# A helical minibinder on an archaeal aspartic protease

The surface we are looking at is a patch of short strands and loops, with hydrophobic side chains in the middle and charged ones around the rim. It belongs to a clan AA aspartic protease from a Candidatus Bathyarchaeota archaeon, and a three-helix binder of 64 residues lies across it.

Here is the target: MVVRVKILVETDKGKNIESSAILNSGYESDVCEIALPRKVAKKIGILLKKGVMENYGTAGPSIRVKRIPNAVRVYLVTEDRKVGPVTADAIILGSDEILLNDKLIDEFGVVLEKVGEGLWRFKDDPVSTIRKSVKAQKW

And here is the starting binder: QTVEERTAIAVENQSATAKEYYDMERYFRRERKKVSSKKDRKKYLRYKSIANIFGVLQSEKEKQ

This is the structural model for those sequences.
Amino acid sequence: MVVRVKILVETDKGKNIESSAILNSGYESDVCEIALPRKVAKKIGILLKKGVMENYGTAGPSIRVKRIPNAVRVYLVTEDRKVGPVTADAIILGSDEILLNDKLIDEFGVVLEKVGEGLWRFKDDPVSTIRKSVKAQKW
Amino acid sequence: QTVEERTAIAVENQSATAKEYYDMERYFRRERKKVSSKKDRKKYLRYKSIANIFGVLQSEKEKQ
């Protein structure tokens, strides 16, 4: 099991979506980064933005990964809080869920308590507060 | 088309099976092992992170 939280992703053009996102601490980068399904990137209008295409493979056709610097602003949304925005780079690699990297998790002040049980908290939550994972949204 | 090409297309189209995600994870893990984390840290982290993402997606797909 993984921890999922509700997020709001918005662009400078005023488009936005709400979705669950996987908090993936093993997803490491030097910057705040979000992995977006192609369907999400299309819906919020960034799929066609100029970015860096990276091809992975040995000969000709391969996996293409598009990275768009500073592509979106992200909020973490709970019943009692709206944390952010945090500006993030986007990568588009064919995931069917949204994933947040280690830097983005840290910037939101999240502590993963029992990942296998879907339990997490904000760093500044009272010690008795434990928050639960939300239902997965697939795209 | 090769098996690798069909797998890449399935992933790109968001129609990948758990096995196809696993194959992608293995591919990027092997590519990461070819990269010096000291000489080319950016590329090393890139491959490591992409492999990790596909591994998580594979694991979640198997729960369905």

Every structure and every effect on binding comes from computation, with nothing measured at the bench. We compare each variant with the parent sequence, meaning the best design up to that point.

## The first helix and the central patch

We begin with E5W, E12Q and Q14R, and the variant ranks far worse. In the parent, binder E5 rests on target P61, binder E12 forms a salt bridge with target R64, and binder Q14 hydrogen-bonds to the target's backbone. The variant has no reliable placement, so we cannot tell which change matters.

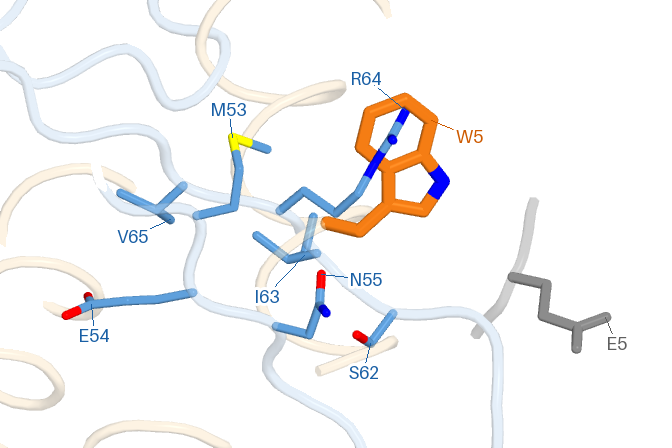
E5W, overlaid on the parent's pose near target S62, I63 and R64, with the old side chain gray, the new one orange and target residues blue. Only one of the repeated predictions is pictured each time, with dashes for its possible hydrogen bonds; only those that persist from model to model count as bonds in the text.

With Y27F, I53K and E60F, the modelled interface deteriorates sharply, and again no dependable pose emerges. Binder Y27 loses the hydroxyl that could bond to target G57, and binder E60 loses the charge that pairs with target R4. Binder I53 lies against target Y27, L93 and L99, probably a costly place to bury a lysine.

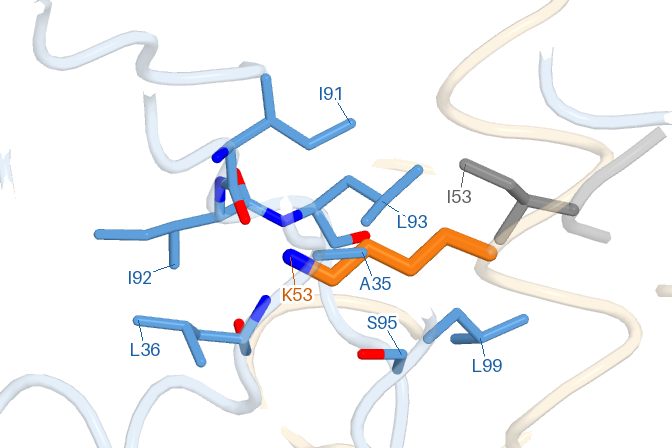
I53K, overlaid on the parent's pose near target A35, L93 and L99.

R46W, N52V and L57S make the binder far less likely to bind, by the model. The parent uses these positions for a salt bridge to target E33, a hydrogen bond to target N24 and packing on target S95, respectively. The new side chains seem poorly suited to those jobs, but the uncertain pose prevents a closer look.

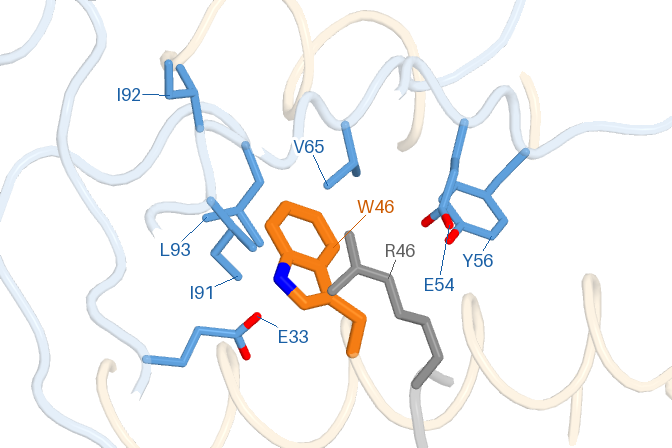
R46W, overlaid on the parent's pose near target E33, E54 and Y56.

Now take S49N and I50L, which together rank better. Binder N49 keeps the serine's hydrogen bond to the backbone of target E28 and its packing on target Y27, and now packs on E28 too. Binder L50 stays on target Y56 but trades L93 for V65. The larger amide may fill its site more fully, though we cannot divide the credit. Both replacements enter the parent sequence.

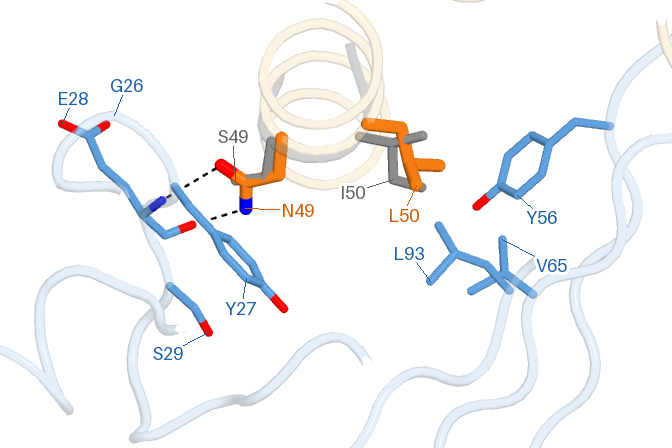
S49N and I50L, with target Y27, E28, Y56, V65 and L93.

## The rim and the loop after helix 1

The modelled interaction gets much weaker with E12W and V56W. Binder E12 has salt bridges to target R38 and R64; tryptophan gives these up, packing on R38 and I92 and making a backbone hydrogen bond to R38. Binder W56 extends beyond target I22 to V2 and E97. The added bulk apparently does not repay the lost charge pairing.

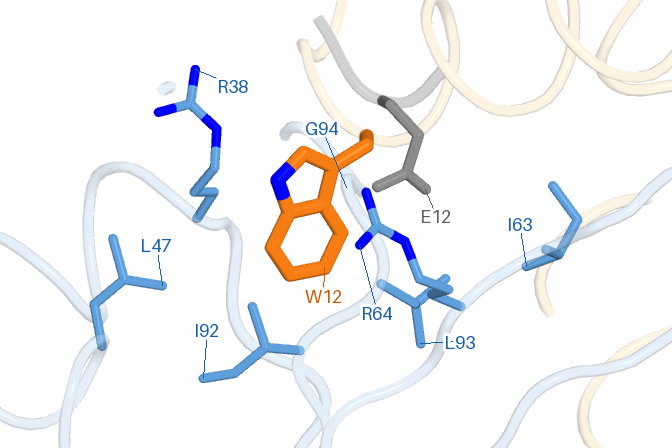
E12W, with target R38, R64 and I92.

The variant carrying Q14W, F54V and K63V ranks far worse. Binder Q14 loses its hydrogen bonds to the backbone of target R38, K39, S95 and W139, and the smaller V54 loses touch with target L93. Binder K63 is only marginally involved to begin with. The whole binder shifts, and none of the new side chains holds a lasting contact.

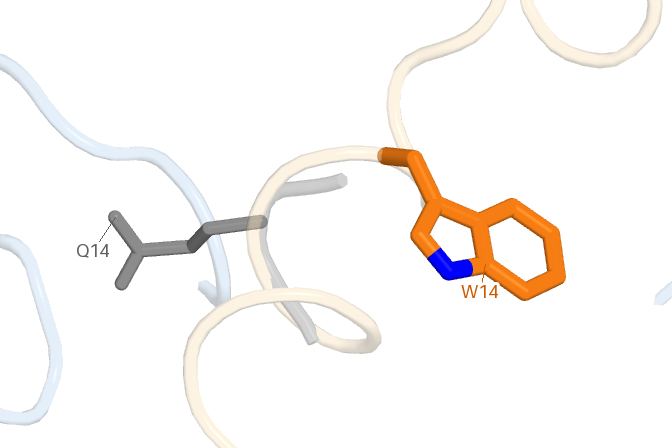
Q14W, with the parent overlaid on the new pose and no target residue near enough to draw.

With Q14N and L50I, the modelled interface deteriorates. Binder position 50 touches target Y56 and V65 either way, while N14 retains only the hydrogen bond to target W139. Asparagine is one methylene shorter than glutamine, so reach is a plausible explanation.

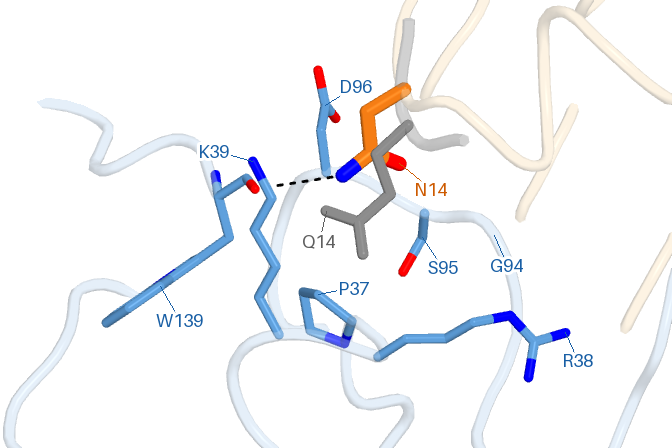
Q14N, with target R38, K39, S95 and W139.

## Side chains from across the bundle

Y21T, F28V and F54H leave the design much less likely to bind, by the model, and without a trustworthy pose. In the parent, binder Y21 packs on target D96, binder F28 on target Y56 and I63, and binder F54 on target L93. Shrinking these rings or making them polar may undermine both the interface and the bundle.

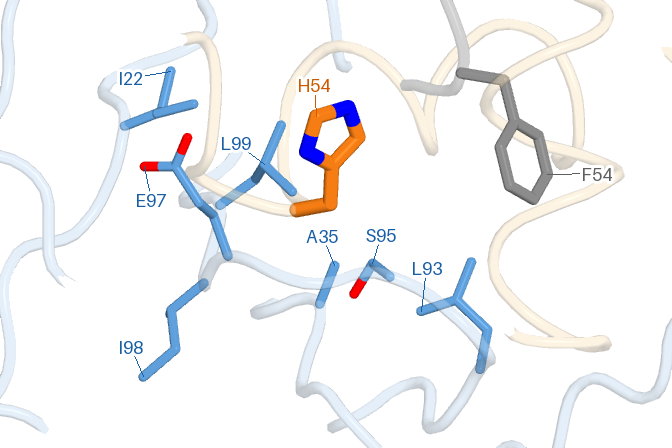
F54H, overlaid on the parent's pose near target L93, S95 and L99.

For A8V and E60L, the modelled interaction gets weaker. Binder A8 fits against target P61 and S62, whereas valine only grazes S62, perhaps because a branched side chain cannot nestle as closely. Binder L60 cannot keep the salt bridge to target R4 and merely brushes its neighbours.

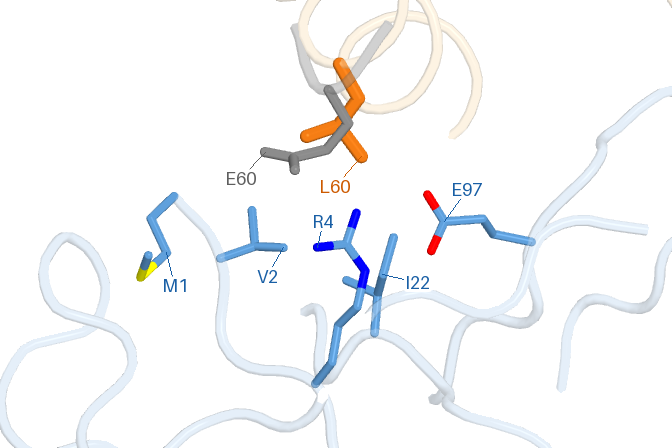
E60L, with target V2, R4, I22 and E97.

Y27D, R41K and F54M rank far worse. Binder D27 leaves the tyrosine's partners, target Y56 and G57, for T58 and the backbone of A59. Binder K41 does not sustain the arginine's salt bridge to target D30, and binder M54 scarcely reaches target L93. Helix 1 also loses packing on target P61 and S62, so the changes are widespread.

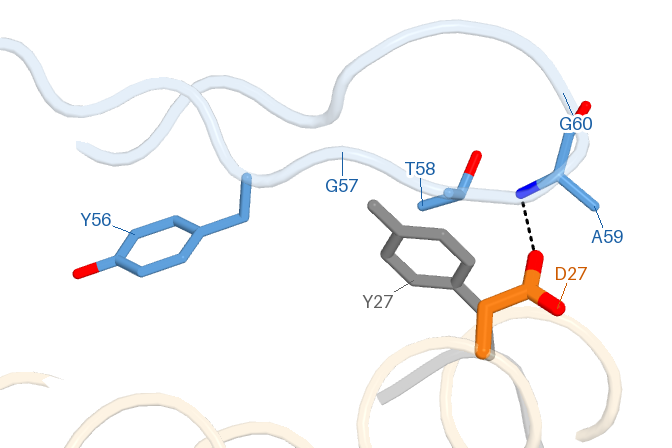
Y27D, with target Y56, G57, T58 and A59.

R29K, V35T and L50I rank far better. Binder I50 now packs on target I63 and L93, where leucine touched Y56 and V65, and binder R46 settles onto target Y56. Binder positions 29 and 35 have no persistent target contact before or after. Since L50I also appeared in a variant that ranked worse, we cannot simply credit it. The other replacements may act through the binder's own shape, which the contacts do not show. All three join the parent sequence.

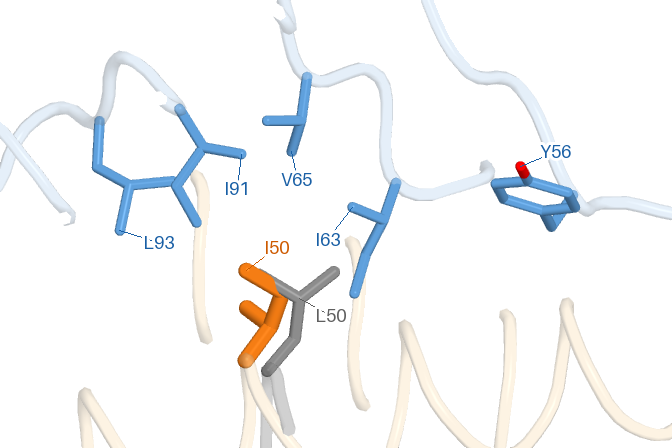
L50I, with target Y56, I63, V65 and L93.

## Helix 3 and the ends of the binder

With A8D and E60Y, the design is less likely to bind, by the model. Binder D8 keeps target S62 and I63 but loses P61, again suggesting little room beyond alanine. Binder Y60 packs on target R4, at the expense of the salt bridge there and a hydrogen bond to the backbone of target M1.

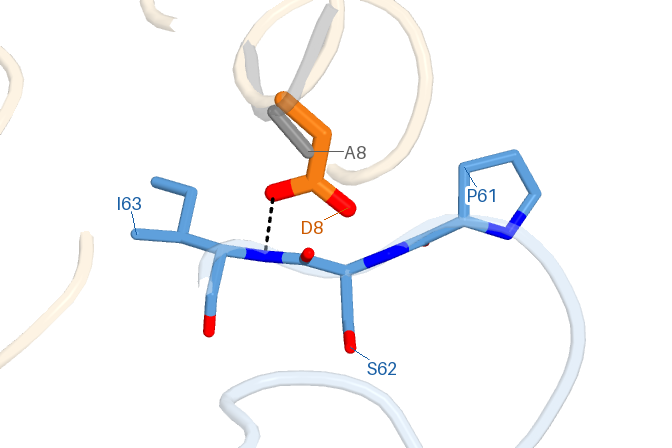
A8D, with target P61, S62 and I63.

The modelled interface deteriorates greatly with E5T, L57Y and K63A. In the parent, binder E5 lies on target P61, binder K63 just skims target M1, and binder L57 fits against target S95, E97 and L99. Tyrosine may be too large for that last site, but there is no credible pose to check.

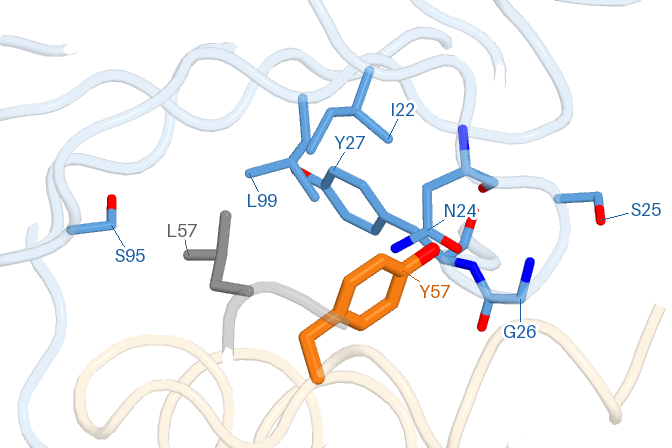
L57Y, overlaid on the parent's pose near target I22, S95 and L99.

L45Q and N49S make the modelled interaction much weaker. Binder L45 and N49 both pack on target E28. Glutamine hardly touches it, and serine keeps the backbone hydrogen bond but loses that packing. The binder shifts as well, suggesting that covering E28 helps hold it in place.

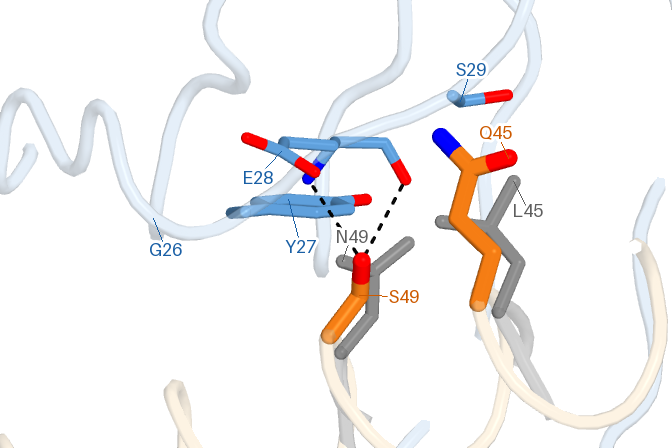
N49S and L45Q, with target G26, Y27, E28 and S29.

The pair N52E and E60Q ranks far worse. Binder E52 stays beside target N24 and G26 but loses the hydrogen bond to N24, possibly because a carboxylate cannot donate one as an amide can. Binder Q60 exchanges the salt bridge with target R4 for a hydrogen bond and lets go of target M1.

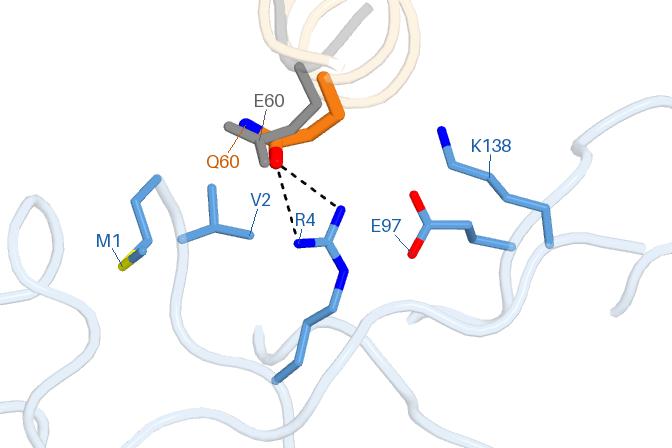
E60Q, with target M1, V2 and R4.

With I50V, L57M and Q64L, binding becomes less likely, by the model. The shorter binder V50 keeps target I63 but loses L93, and binder M57 keeps target S95 but loses E97 and L99. Binder position 64 gives up only a glancing touch on target K138, so thinner central packing is the likelier cause.

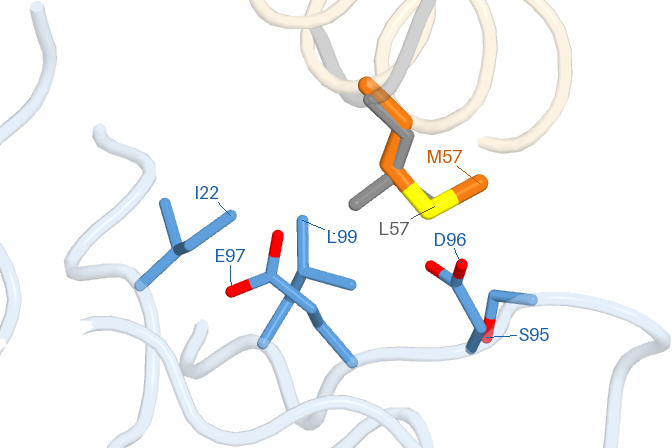
L57M, with target S95, E97 and L99.

I53M and Q64M rank far worse, with no convincing placement. The parent's Q64 is peripheral, while its I53 sits among target Y27, L93 and L99. Methionine is hydrophobic too, so this site may need isoleucine's compact, branched shape, though the variant does not isolate that.

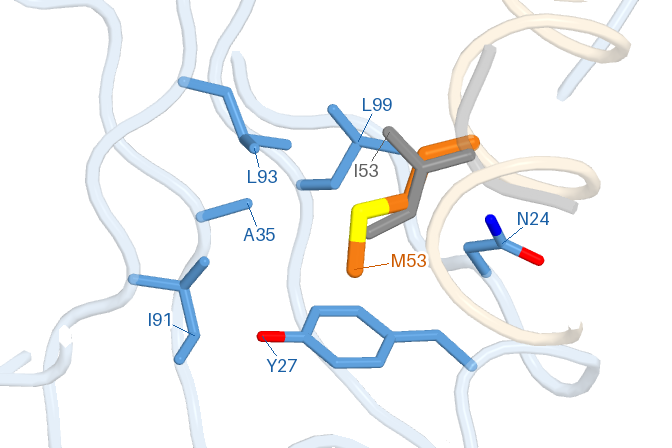
I53M, overlaid on the parent's pose near target Y27, L93 and L99.

Under E5D, K61M and Q64F, the modelled interface deteriorates markedly. The shorter binder D5 barely reaches target P61. Binder position 61 swaps a faint contact with target D96 for one with K138, and binder F64 finds no stable partner. The pose moves and binder A8 and I9 lose packing, so helix 1 may have lost its seat.

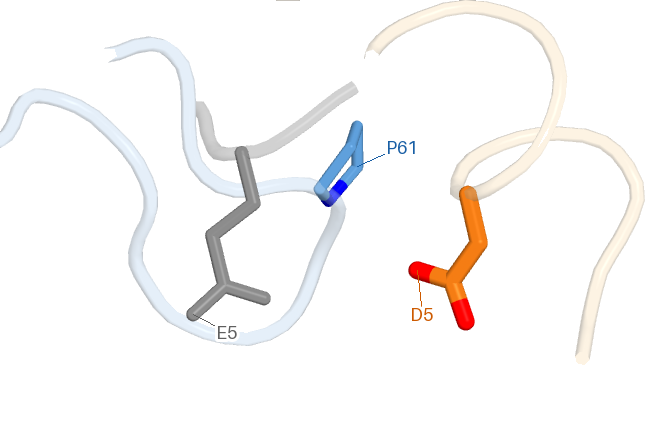
E5D beside target P61, with the parent overlaid on the new pose.

With K48I and E60D, the variant ranks about the same. Binder I48 gives up the lysine's salt bridge to target E28 and hydrogen bond to the backbone of G26. Binder D60 keeps the salt bridge to target R4, though it sits near the like-charged E97. A regained salt bridge between binder R46 and target E33 may offset the losses. The parent sequence stays as it is.

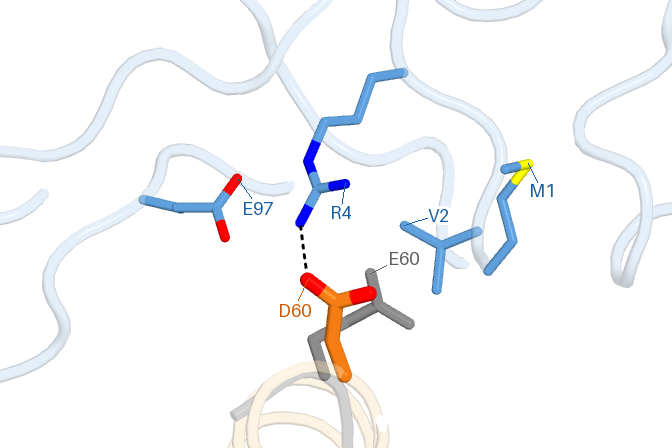
E60D, with target M1, V2, R4 and E97.

## The whole interface

The best design carries R29K, V35T and S49N, with position 50 back at isoleucine. It ranks far better than the start, and its interface is predicted with confidence.

Its sequence is: QTVEERTAIAVENQSATAKEYYDMERYFKRERKKTSSKKDRKKYLRYKNIANIFGVLQSEKEKQ

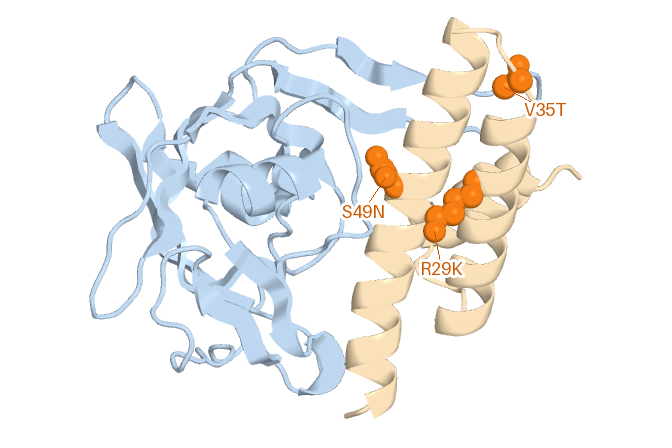
The final complex, with the target pale blue, the binder pale orange and side chains that differ from the start as orange spheres.

So what does this target want? Every variant changes several residues, so these preferences are inferences. The predictions favor a closely fitted hydrophobic face on helix 3: binder I50, I53, F54 and L57, covering target Y27, I63, L93 and L99. Beside it, binder R46 and Y47 lie on target Y56.

Around that centre, they favor binder L45 and N49 against target E28, and binder N52 hydrogen-bonded to target N24. Binder position 60 does best with an acid facing target R4, and aspartate appears tolerated. On the other side, they favor glutamate at binder position 5 and a small alanine at 8 against the target's P61 loop, with glutamine at 14 to reach the target's backbone. Binder K48 seems more negotiable.

What the predictions argue against is shrinking, enlarging or charging the central hydrophobic residues, substituting methionine for them, and trading the rim's fitted polar contacts for bulk.